Designing an antibody Fv against a bacterial DUF5615 domain-containing protein

The starting design is an antibody Fv: VH: QVQLVQSGAEVKKPGASVKVSCKASGYTFDFLFISWVRQAPGQGIEWMGWIIVESGFTNYAQKVQGRVTMTTDRSTSTAYMDLRSLRSDDTAVYYCARPGLNPGGGLLGVLSGAVWGQGTTVTVSS VL: DVVMTQSPLSLPVTLGQPASISCRSSQSLLVDGVNIFLNWFQQRPGQSPRRLIYKNSRRDSGVPDRFSGSGSGTDFTLKISRVEAEDVGFYYCMQDLQLPLTFGGGTKVEIK

Its target is a bacterial DUF5615 domain-containing protein, or possibly one domain of it: MSIKFLLDENIPYALIDLLESRGFTVMHLKRIGKGGIRNGEVYEFAEKNKMWIITRDADFQNIKKFNTYNVAGIILIKLTLTKTDYLLKSLKRFLDKYNDKLSEKRLIIVEDYVVRVY

In silico complex, binder last:
Amino acid sequence: MSIKFLLDENIPYALIDLLESRGFTVMHLKRIGKGGIRNGEVYEFAEKNKMWIITRDADFQNIKKFNTYNVAGIILIKLTLTKTDYLLKSLKRFLDKYNDKLSEKRLIIVEDYVVRVY
Amino acid sequence: QVQLVQSGAEVKKPGASVKVSCKASGYTFDFLFISWVRQAPGQGIEWMGWIIVESGFTNYAQKVQGRVTMTTDRSTSTAYMDLRSLRSDDTAVYYCARPGLNPGGGLLGVLSGAVWGQGTTVTVSS
Amino acid sequence: DVVMTQSPLSLPVTLGQPASISCRSSQSLLVDGVNIFLNWFQQRPGQSPRRLIYKNSRRDSGVPDRFSGSGSGTDFTLKISRVEAEDVGFYYCMQDLQLPLTFGGGTKVEIK
Repeated sequence: MSIKFLLDENIPYALIDLLESRGFTVMHLKRIGKGGIRNGEVYEFAEKNKMWIITRDADFQNIKKFNTYNVAGIILIKLTLTKTDYLLKSLKRFLDKYNDKLSEKRLIIVEDYVVRVY
Repeated sequence: QVQLVQSGAEVKKPGASVKVSCKASGYTFDFLFISWVRQAPGQGIEWMGWIIVESGFTNYAQKVQGRVTMTTDRSTSTAYMDLRSLRSDDTAVYYCARPGLNPGGGLLGVLSGAVWGQGTTVTVSS
Repeated sequence: DVVMTQSPLSLPVTLGQPASISCRSSQSLLVDGVNIFLNWFQQRPGQSPRRLIYKNSRRDSGVPDRFSGSGSGTDFTLKISRVEAEDVGFYYCMQDLQLPLTFGGGTKVEIK
């Protein structure tokens, strides 16, 4: 069963190719006509579709909301550089090392030099 | 093998409704989108909307917003497109389509249909 | 809405010769410097459309290598390196960058 990702509006489309090449199903909020929806609506959409949320929005590290919604998980991107190549390298490294963390509901924070798993 | 089989041709009068079915086989129905498009005689292809099978979430083209309802029945692996208040310019062949499967997880083809039904001709005439 | 304009509308071809179909979009389909949201479809007489090319240059499974897509930004081309009799029909470009999904008006390919 393929893991499903929901990409927040501000995540580069290039991440779609990376994730799909790894065997994942990917939806991007902007491409499905849901750009600009409220964070609660993003949680609800991900819950209904059993998806991992990938976002840069720090609101998604809120533990109460994370525990409230039955999403597959959350990956919060907290990288200091916004260049697409840097994001792709960081996510590729994350996927290579932490793929087993995607099998359970987790809040994961990807930083420049560390990955935090809650 | 992956197939989409649609219901048969329909002849309707203006003001009526039509409901076209699209039965999927050869894969898990709850996978991705089912898109609906139409092609009027001698015309190009027009996208009508889509439905996400698992959640029932829909997006409709503005031209048909308010007159179309797209649904799914997971127990029968069937998608439906119901178009109401038919007009003569709704005469077309209606197609369901779904994104292609990529053995490695798929491409951005989630929005573009790689597998198409055989088409359902709907004729609206007085 | 993204407007897709195809030329020519009708393309008579000679068997064994190359053929070329142009498509122009009203806005760039290139994203992130690498992703191009342009597709090509073939519709043989009396049949459903069939996707040939996605992401501008990637052939779908089972599509012969005589079909190739190229272009960037707003100008795109589908080429058939050597036309065969089975290539008769309509060809459509389509953008899947944003909703609504929009198709070009089509190009009829026929053997002269």

Residues are numbered sequentially along each chain shown. Antibody residues are marked VH or VL, and all others belong to the target. Every structure and outcome here comes from computer prediction, not from measurement.

At the start, VH Phe33, VH Trp50, VH Ile52 and VH Phe57 cover a largely hydrophobic target patch of Met27, Ile32, Lys34 and Phe45. CDR-H3 touches Glu20 and Arg31, while the light chain gathers around Tyr13 and forms salt bridges with Asp17 and Arg31. This design is the current lead as the rounds begin.

Round 1. Does VH Glu54 to Trp bring about stronger binding than the current lead's? Prediction: No, binding weakens. The CDR-H2 glutamate forms a salt bridge with target Lys4, and the tryptophan variant cannot be placed reliably. A bulky, uncharged ring may fit this polar spot poorly. Glutamate stays.

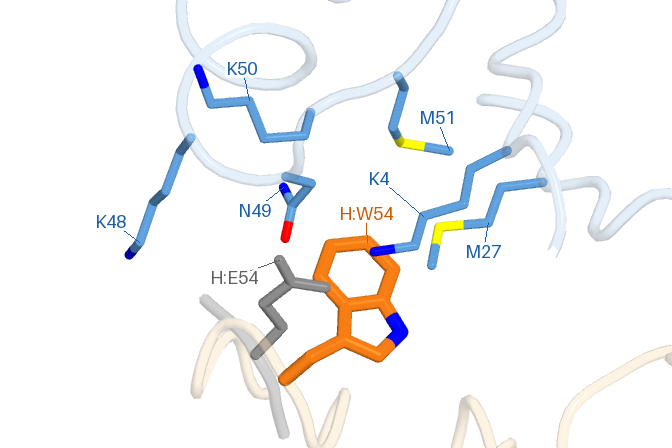
VH Glu54 to Trp near target Lys4, Asn49 and Lys50, with the old side chain gray, the new one orange and target residues blue. The close-ups each come from a single predicted structure, whose polar contacts are dashed; the discussion ignores those that don't recur across predictions.

Round 2. Could VL Asp32 to Tyr with VL Lys55 to Ala weaken the interaction? Prediction: Yes, the pair likely weakens it. The aspartate hydrogen bonds to the backbone of target Tyr13 and Ala14, and the lysine pairs with Asp17. The variant's position is uncertain. Losing either polar contact could be responsible, and neither substitution is kept.

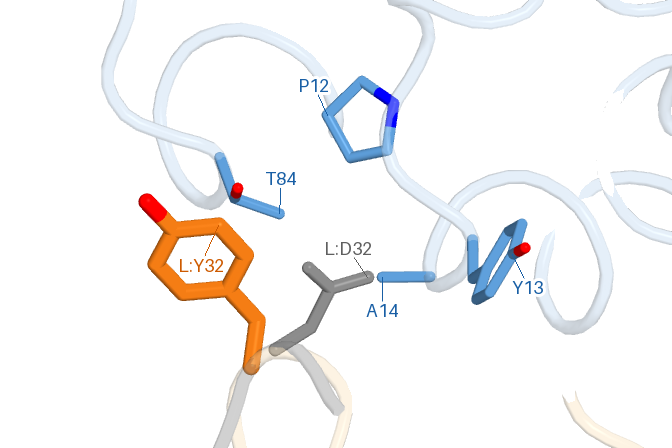
VL Asp32 to Tyr beside target Pro12, Tyr13 and Ala14.

Round 3. Will the target be bound less tightly after VH Leu107 to Tyr? Prediction: No, more tightly. This CDR-H3 leucine only grazes target Glu20, whereas tyrosine rests against Met27. The change of partner suggests that this stretch of loop settles better on the target. The variant becomes the current lead.

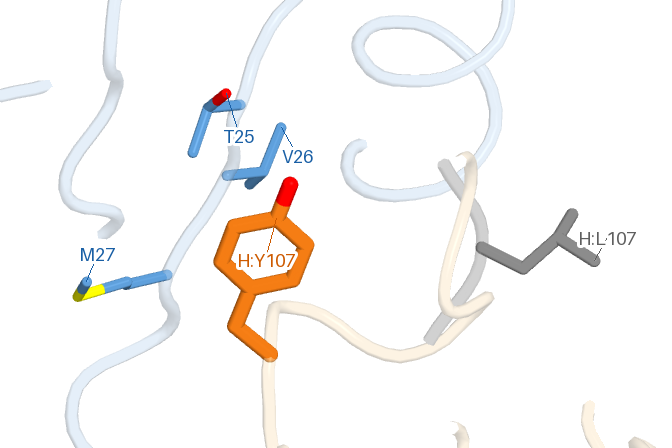
VH Leu107 to Tyr near target Thr25, Val26 and Met27, with the old binder overlaid on the new pose.

Round 4. Might the VL Asp32 to Val variant bind more poorly? Prediction: Yes, much poorer binding is expected. The CDR-L1 aspartate hydrogen bonds to the backbone of target Tyr13 and Ala14 at the start of a helix, where exposed amides typically welcome a negative charge. No dependable pose emerges with valine, but its inability to accept side-chain hydrogen bonds is a plausible cause. Aspartate stays.

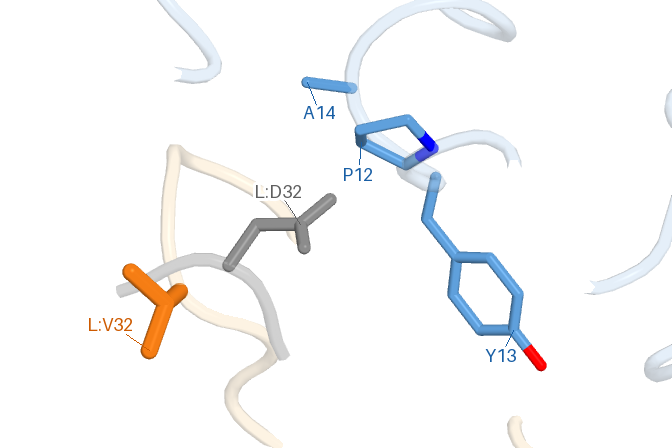
VL Asp32 to Val beside target Pro12, Tyr13 and Ala14.

Round 5. Does VL Phe37 to Pro strengthen binding over the current lead? Prediction: No, binding weakens greatly. The CDR-L1 phenylalanine lies against target Tyr13 and Arg31; how the proline variant sits is unclear. Proline removes the aromatic surface and may also distort the loop, so the loss has two possible sources. The lead is unchanged.

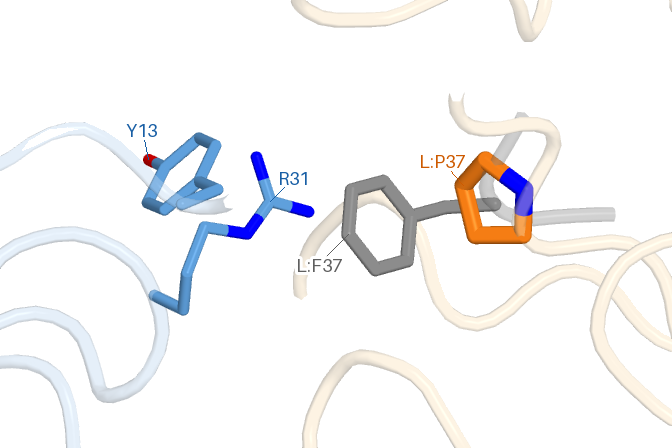
VL Phe37 to Pro beside target Tyr13 and Arg31.

Round 6. Could VH Leu108 to Ile weaken the interaction? Prediction: Unlikely; it should strengthen it greatly. Leucine has no consistent target contact in the current lead, while isoleucine packs against Glu20. The pose also shifts: VH Asn102 gains a hydrogen bond to the Glu20 backbone and contact with Gly23, and VH Glu54 trades its Lys4 salt bridge for contact with Asn49. Branching nearer the backbone may reshape CDR-H3 favorably. The substitution is carried forward.

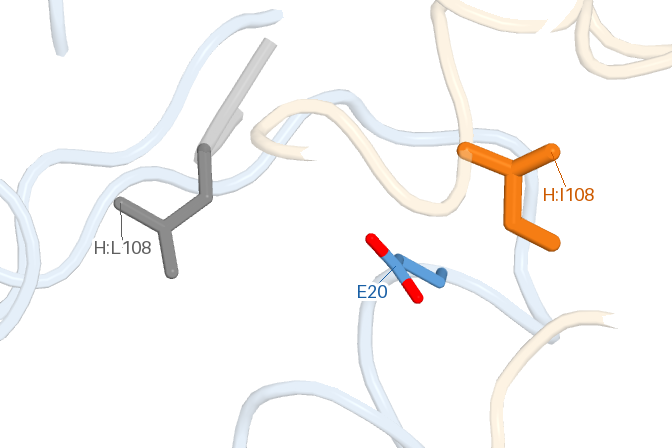
VH Leu108 to Ile beside target Glu20, with the old binder overlaid on the new pose.

Round 7. Will the target be held less tightly after VH Gly106 to Asn? Prediction: Yes, less tightly. Glycine only skims target Ser2, Gly23 and Thr25. Asparagine adds hydrogen bonds to Ser2 and the Gly23 backbone, but VH Asn102 loses its Glu20 and Gly23 contacts, and VH Tyr107 stops packing against Thr25. The new bonds seem not to repay the disturbance to the loop. Glycine stays.

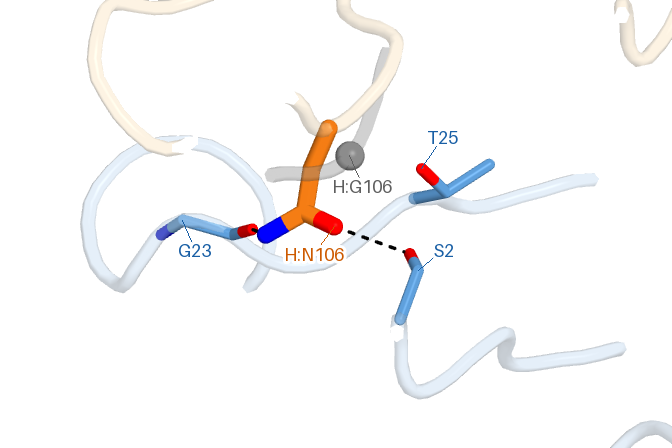
VH Gly106 to Asn near target Ser2, Gly23 and Thr25.

Round 8. Might VL Phe37 to Tyr give a poorer binder? Prediction: Yes, poorer binding is expected. Both rings lie against target Tyr13 and Arg31, so the contacts do not explain the loss. The added hydroxyl may be awkward to accommodate. Phenylalanine is retained.

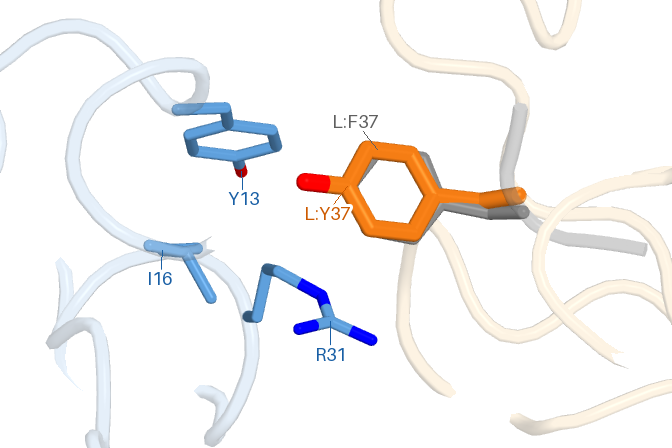
VL Phe37 to Tyr near target Tyr13, Ile16 and Arg31.

Round 9. Does VH Tyr107 to Arg with VL Leu97 to Ile produce stronger binding? Prediction: No, binding weakens sharply. Arginine still hydrogen bonds to target Thr25 but lacks the tyrosine's packing, and isoleucine exchanges packing against Tyr13 for a backbone hydrogen bond. VH Asn102 loses its contacts and VL Lys55 loses a salt bridge to Glu20, although VH Glu54 regains Lys4. Neither substitution can be blamed alone, and both are dropped.

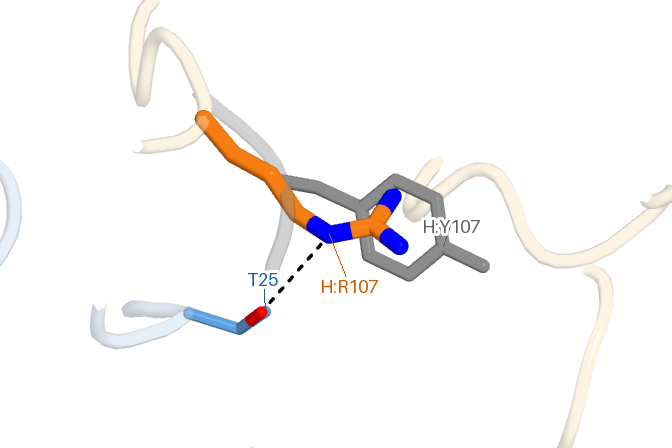
VH Tyr107 to Arg beside target Thr25.

Round 10. Could VH Ile108 to Ser weaken the interaction? Prediction: Yes, it likely does. Isoleucine presses against target Glu20, which serine hardly reaches. The position seems to need nonpolar bulk of a particular shape, since the predictions place both serine and leucine below isoleucine. The lead is unchanged.

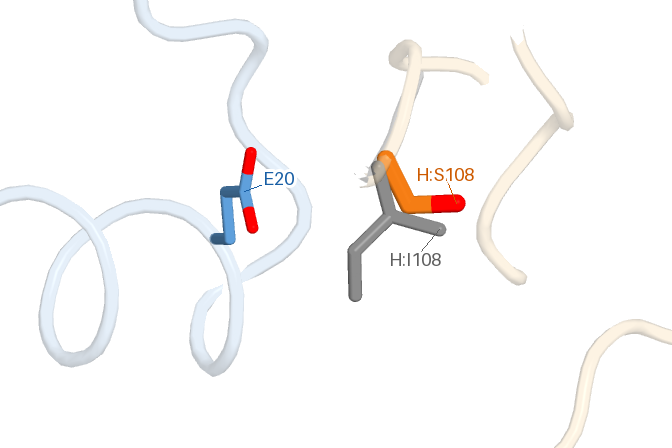
VH Ile108 to Ser beside target Glu20.

Round 11. Will the target be bound less tightly after VH Gly106 to Glu? Prediction: Yes, far less tightly. Glutamate packs against target Gly23, which glycine only brushes, but VH Asn102 again loses Glu20 and Gly23, and VH Glu54 loses Asn49. Together with the asparagine result, this suggests that a side chain here crowds or bends the loop. Negative charge near Glu20 may add to the cost. Glycine remains.

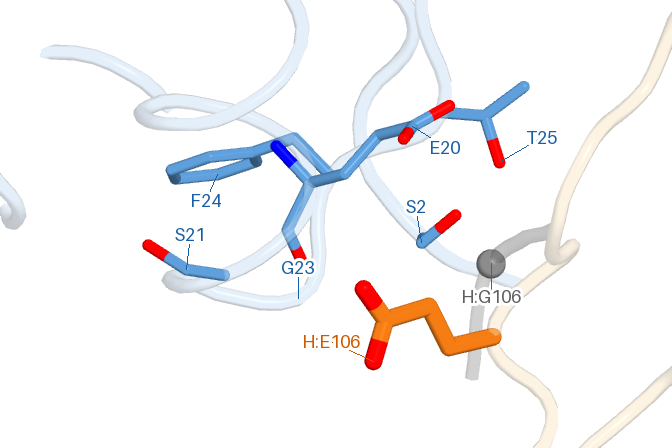
VH Gly106 to Glu near target Ser2, Glu20, Gly23 and Thr25.

Round 12. Might a variant combining VH Phe57 to Leu and VL Leu99 to Phe bind more poorly? Prediction: Yes, far poorer binding is expected. VH Leu57 keeps the contacts with target Lys34 and Phe45. VL Leu99 lightly touches Arg31, Ile32 and Gly33, and its replacement brushes only Arg31. Meanwhile VH Glu54 switches from Asn49 back to Lys4. These modest changes neither explain so large a loss nor show which substitution causes it. Both are discarded.

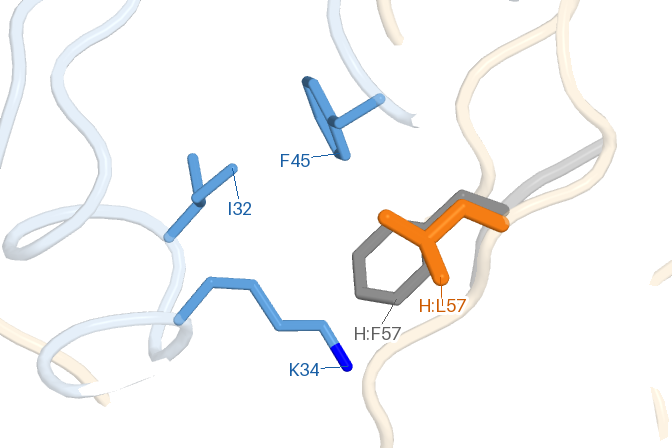
VH Phe57 to Leu near target Ile32, Lys34 and Phe45.

Round 13. Does VH Gly104 to Leu with VH Gly113 to Leu bring about stronger binding? Prediction: Yes, much stronger binding results. VH Gly104 scarcely meets target Ser2 and Gly23, whereas leucine packs against Arg22 and Gly23. VH position 113 has no consistent target contact before or after. Elsewhere, VH Phe31, VH Phe33 and VH Trp50 gain contacts with Met1, Thr25 and Met27, respectively, while VH Leu32 and VH Ile52 leave Met27 and VH Asn102 leaves Gly23. The new packing may help, but VH Leu113 could also act through loop shape, so the credit belongs to the pair. Both enter the current lead.

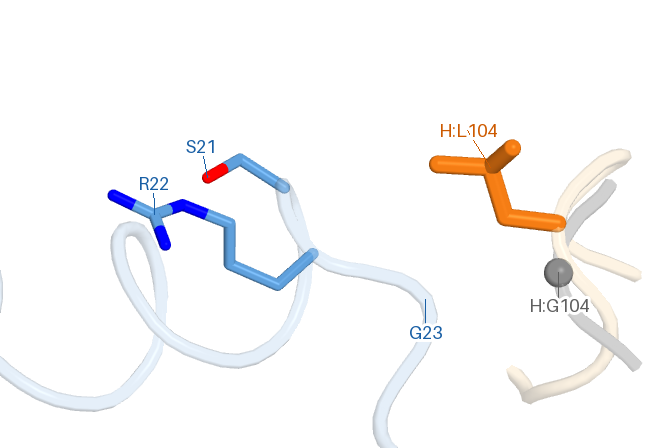
VH Gly104 to Leu beside target Ser21, Arg22 and Gly23.

Round 14. Could VH Leu104 to Phe weaken the interaction? Prediction: Unlikely; it should stay similar. Phenylalanine keeps the contact with target Gly23 and gives up Arg22, while VH Asn102 returns to Gly23. The changes may roughly cancel. Leucine stays.

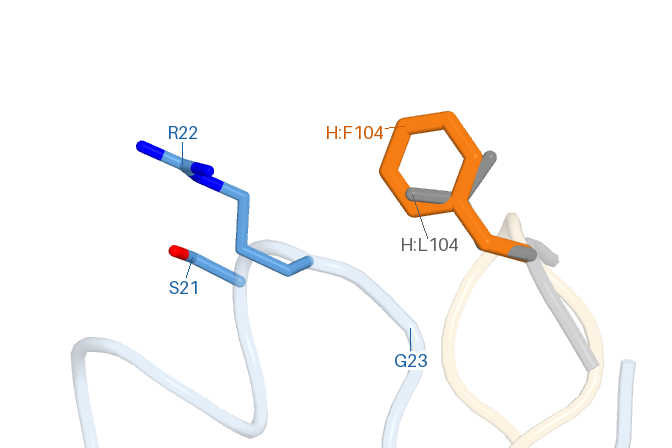
VH Leu104 to Phe beside target Ser21, Arg22 and Gly23.

Round 15. Will the target be bound less tightly after VH Gly105 to Asn? Prediction: No, about as tightly. Glycine grazes target Ser2 and Gly23, and asparagine grazes only Ser2. This position appears to have room for a side chain but little for it to grip. The lead is unchanged.

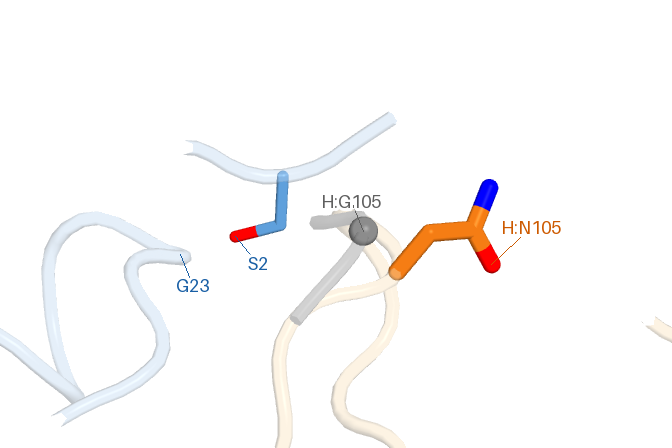
VH Gly105 to Asn near target Ser2 and Gly23.

Round 16. Might the VH Tyr107 to Ser variant bind more poorly? Prediction: No; binding should be similar. Serine preserves the backbone hydrogen bond to target Thr25, though the ring's packing is gone and VH Phe33 loses Met27. In this lead, backbone placement seems to matter more here than an aromatic side chain. Tyrosine is retained.

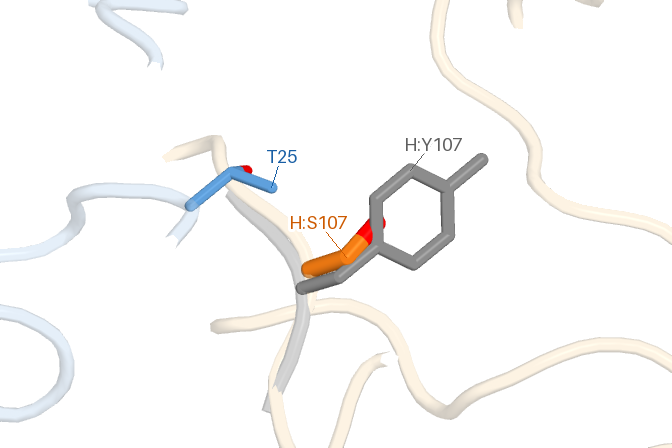
VH Tyr107 to Ser beside target Thr25.

Round 17. Does VH Gly105 to Tyr strengthen binding? Prediction: No; binding roughly matches the current lead's. Glycine skims target Ser2 and Gly23, and even tyrosine only brushes Ser2. VH Leu104 loses Arg22 and VH Gly106 loses a backbone hydrogen bond with Gly23; the contacts do not show why this costs so little. Glycine stays.

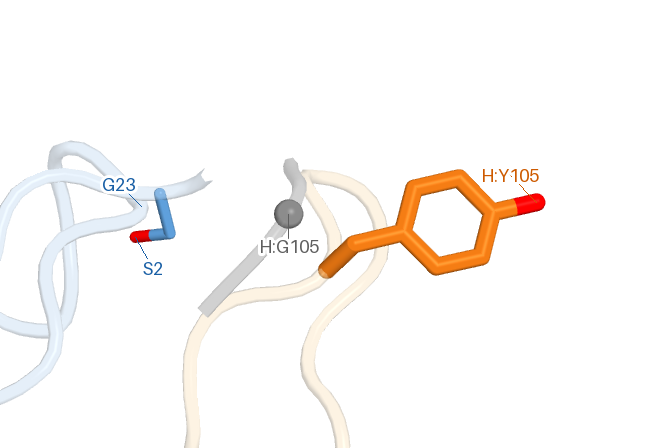
VH Gly105 to Tyr near target Ser2 and Gly23.

The best design overall comes from round 13 and is predicted to bind far better than the start, with a confidently modelled interface. It carries VH Gly104 to Leu, VH Leu107 to Tyr, VH Leu108 to Ile and VH Gly113 to Leu, all in CDR-H3.

Its sequence is: VH: QVQLVQSGAEVKKPGASVKVSCKASGYTFDFLFISWVRQAPGQGIEWMGWIIVESGFTNYAQKVQGRVTMTTDRSTSTAYMDLRSLRSDDTAVYYCARPGLNPLGGYIGVLSLAVWGQGTTVTVSS VL: DVVMTQSPLSLPVTLGQPASISCRSSQSLLVDGVNIFLNWFQQRPGQSPRRLIYKNSRRDSGVPDRFSGSGSGTDFTLKISRVEAEDVGFYYCMQDLQLPLTFGGGTKVEIK

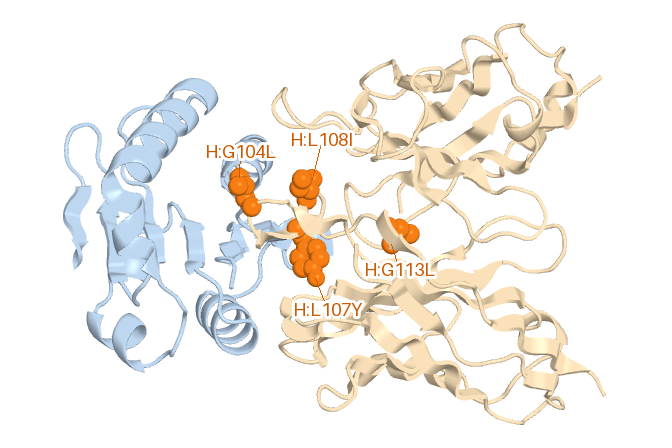
The whole final complex, with the target pale blue, the binder pale orange and side chains that differ from the start as orange spheres.

What does this target want from a binder? Around target Tyr13 and Arg31, the predictions favor the existing light chain: VL Asp32 as a small hydrogen-bond acceptor at the start of the helix, and VL Phe37 as an aromatic ring without a hydroxyl. The final model also pairs VL Lys55 with Asp17 and Glu20, pairs VL Asp96 with Arg31, and covers Met27, Ile32 and Phe45 with hydrophobic VH Phe33, VH Trp50, VH Ile52 and VH Phe57, although no round isolates these residues. At VH position 54, near the target's lysines, glutamate is favored over tryptophan.

Along target Glu20 to Thr25, the predictions favor a closely seated CDR-H3, with isoleucine at VH position 108, glycine at VH position 106 and the leucine pair at VH positions 104 and 113. Phenylalanine serves about as well at VH position 104, as does serine at VH position 107, and VH position 105 tolerates asparagine or tyrosine. The predictions argue against replacing VL Asp32 or VL Phe37, shrinking VH Ile108, or adding a side chain at VH Gly106, where new contacts come at the expense of those the loop already makes.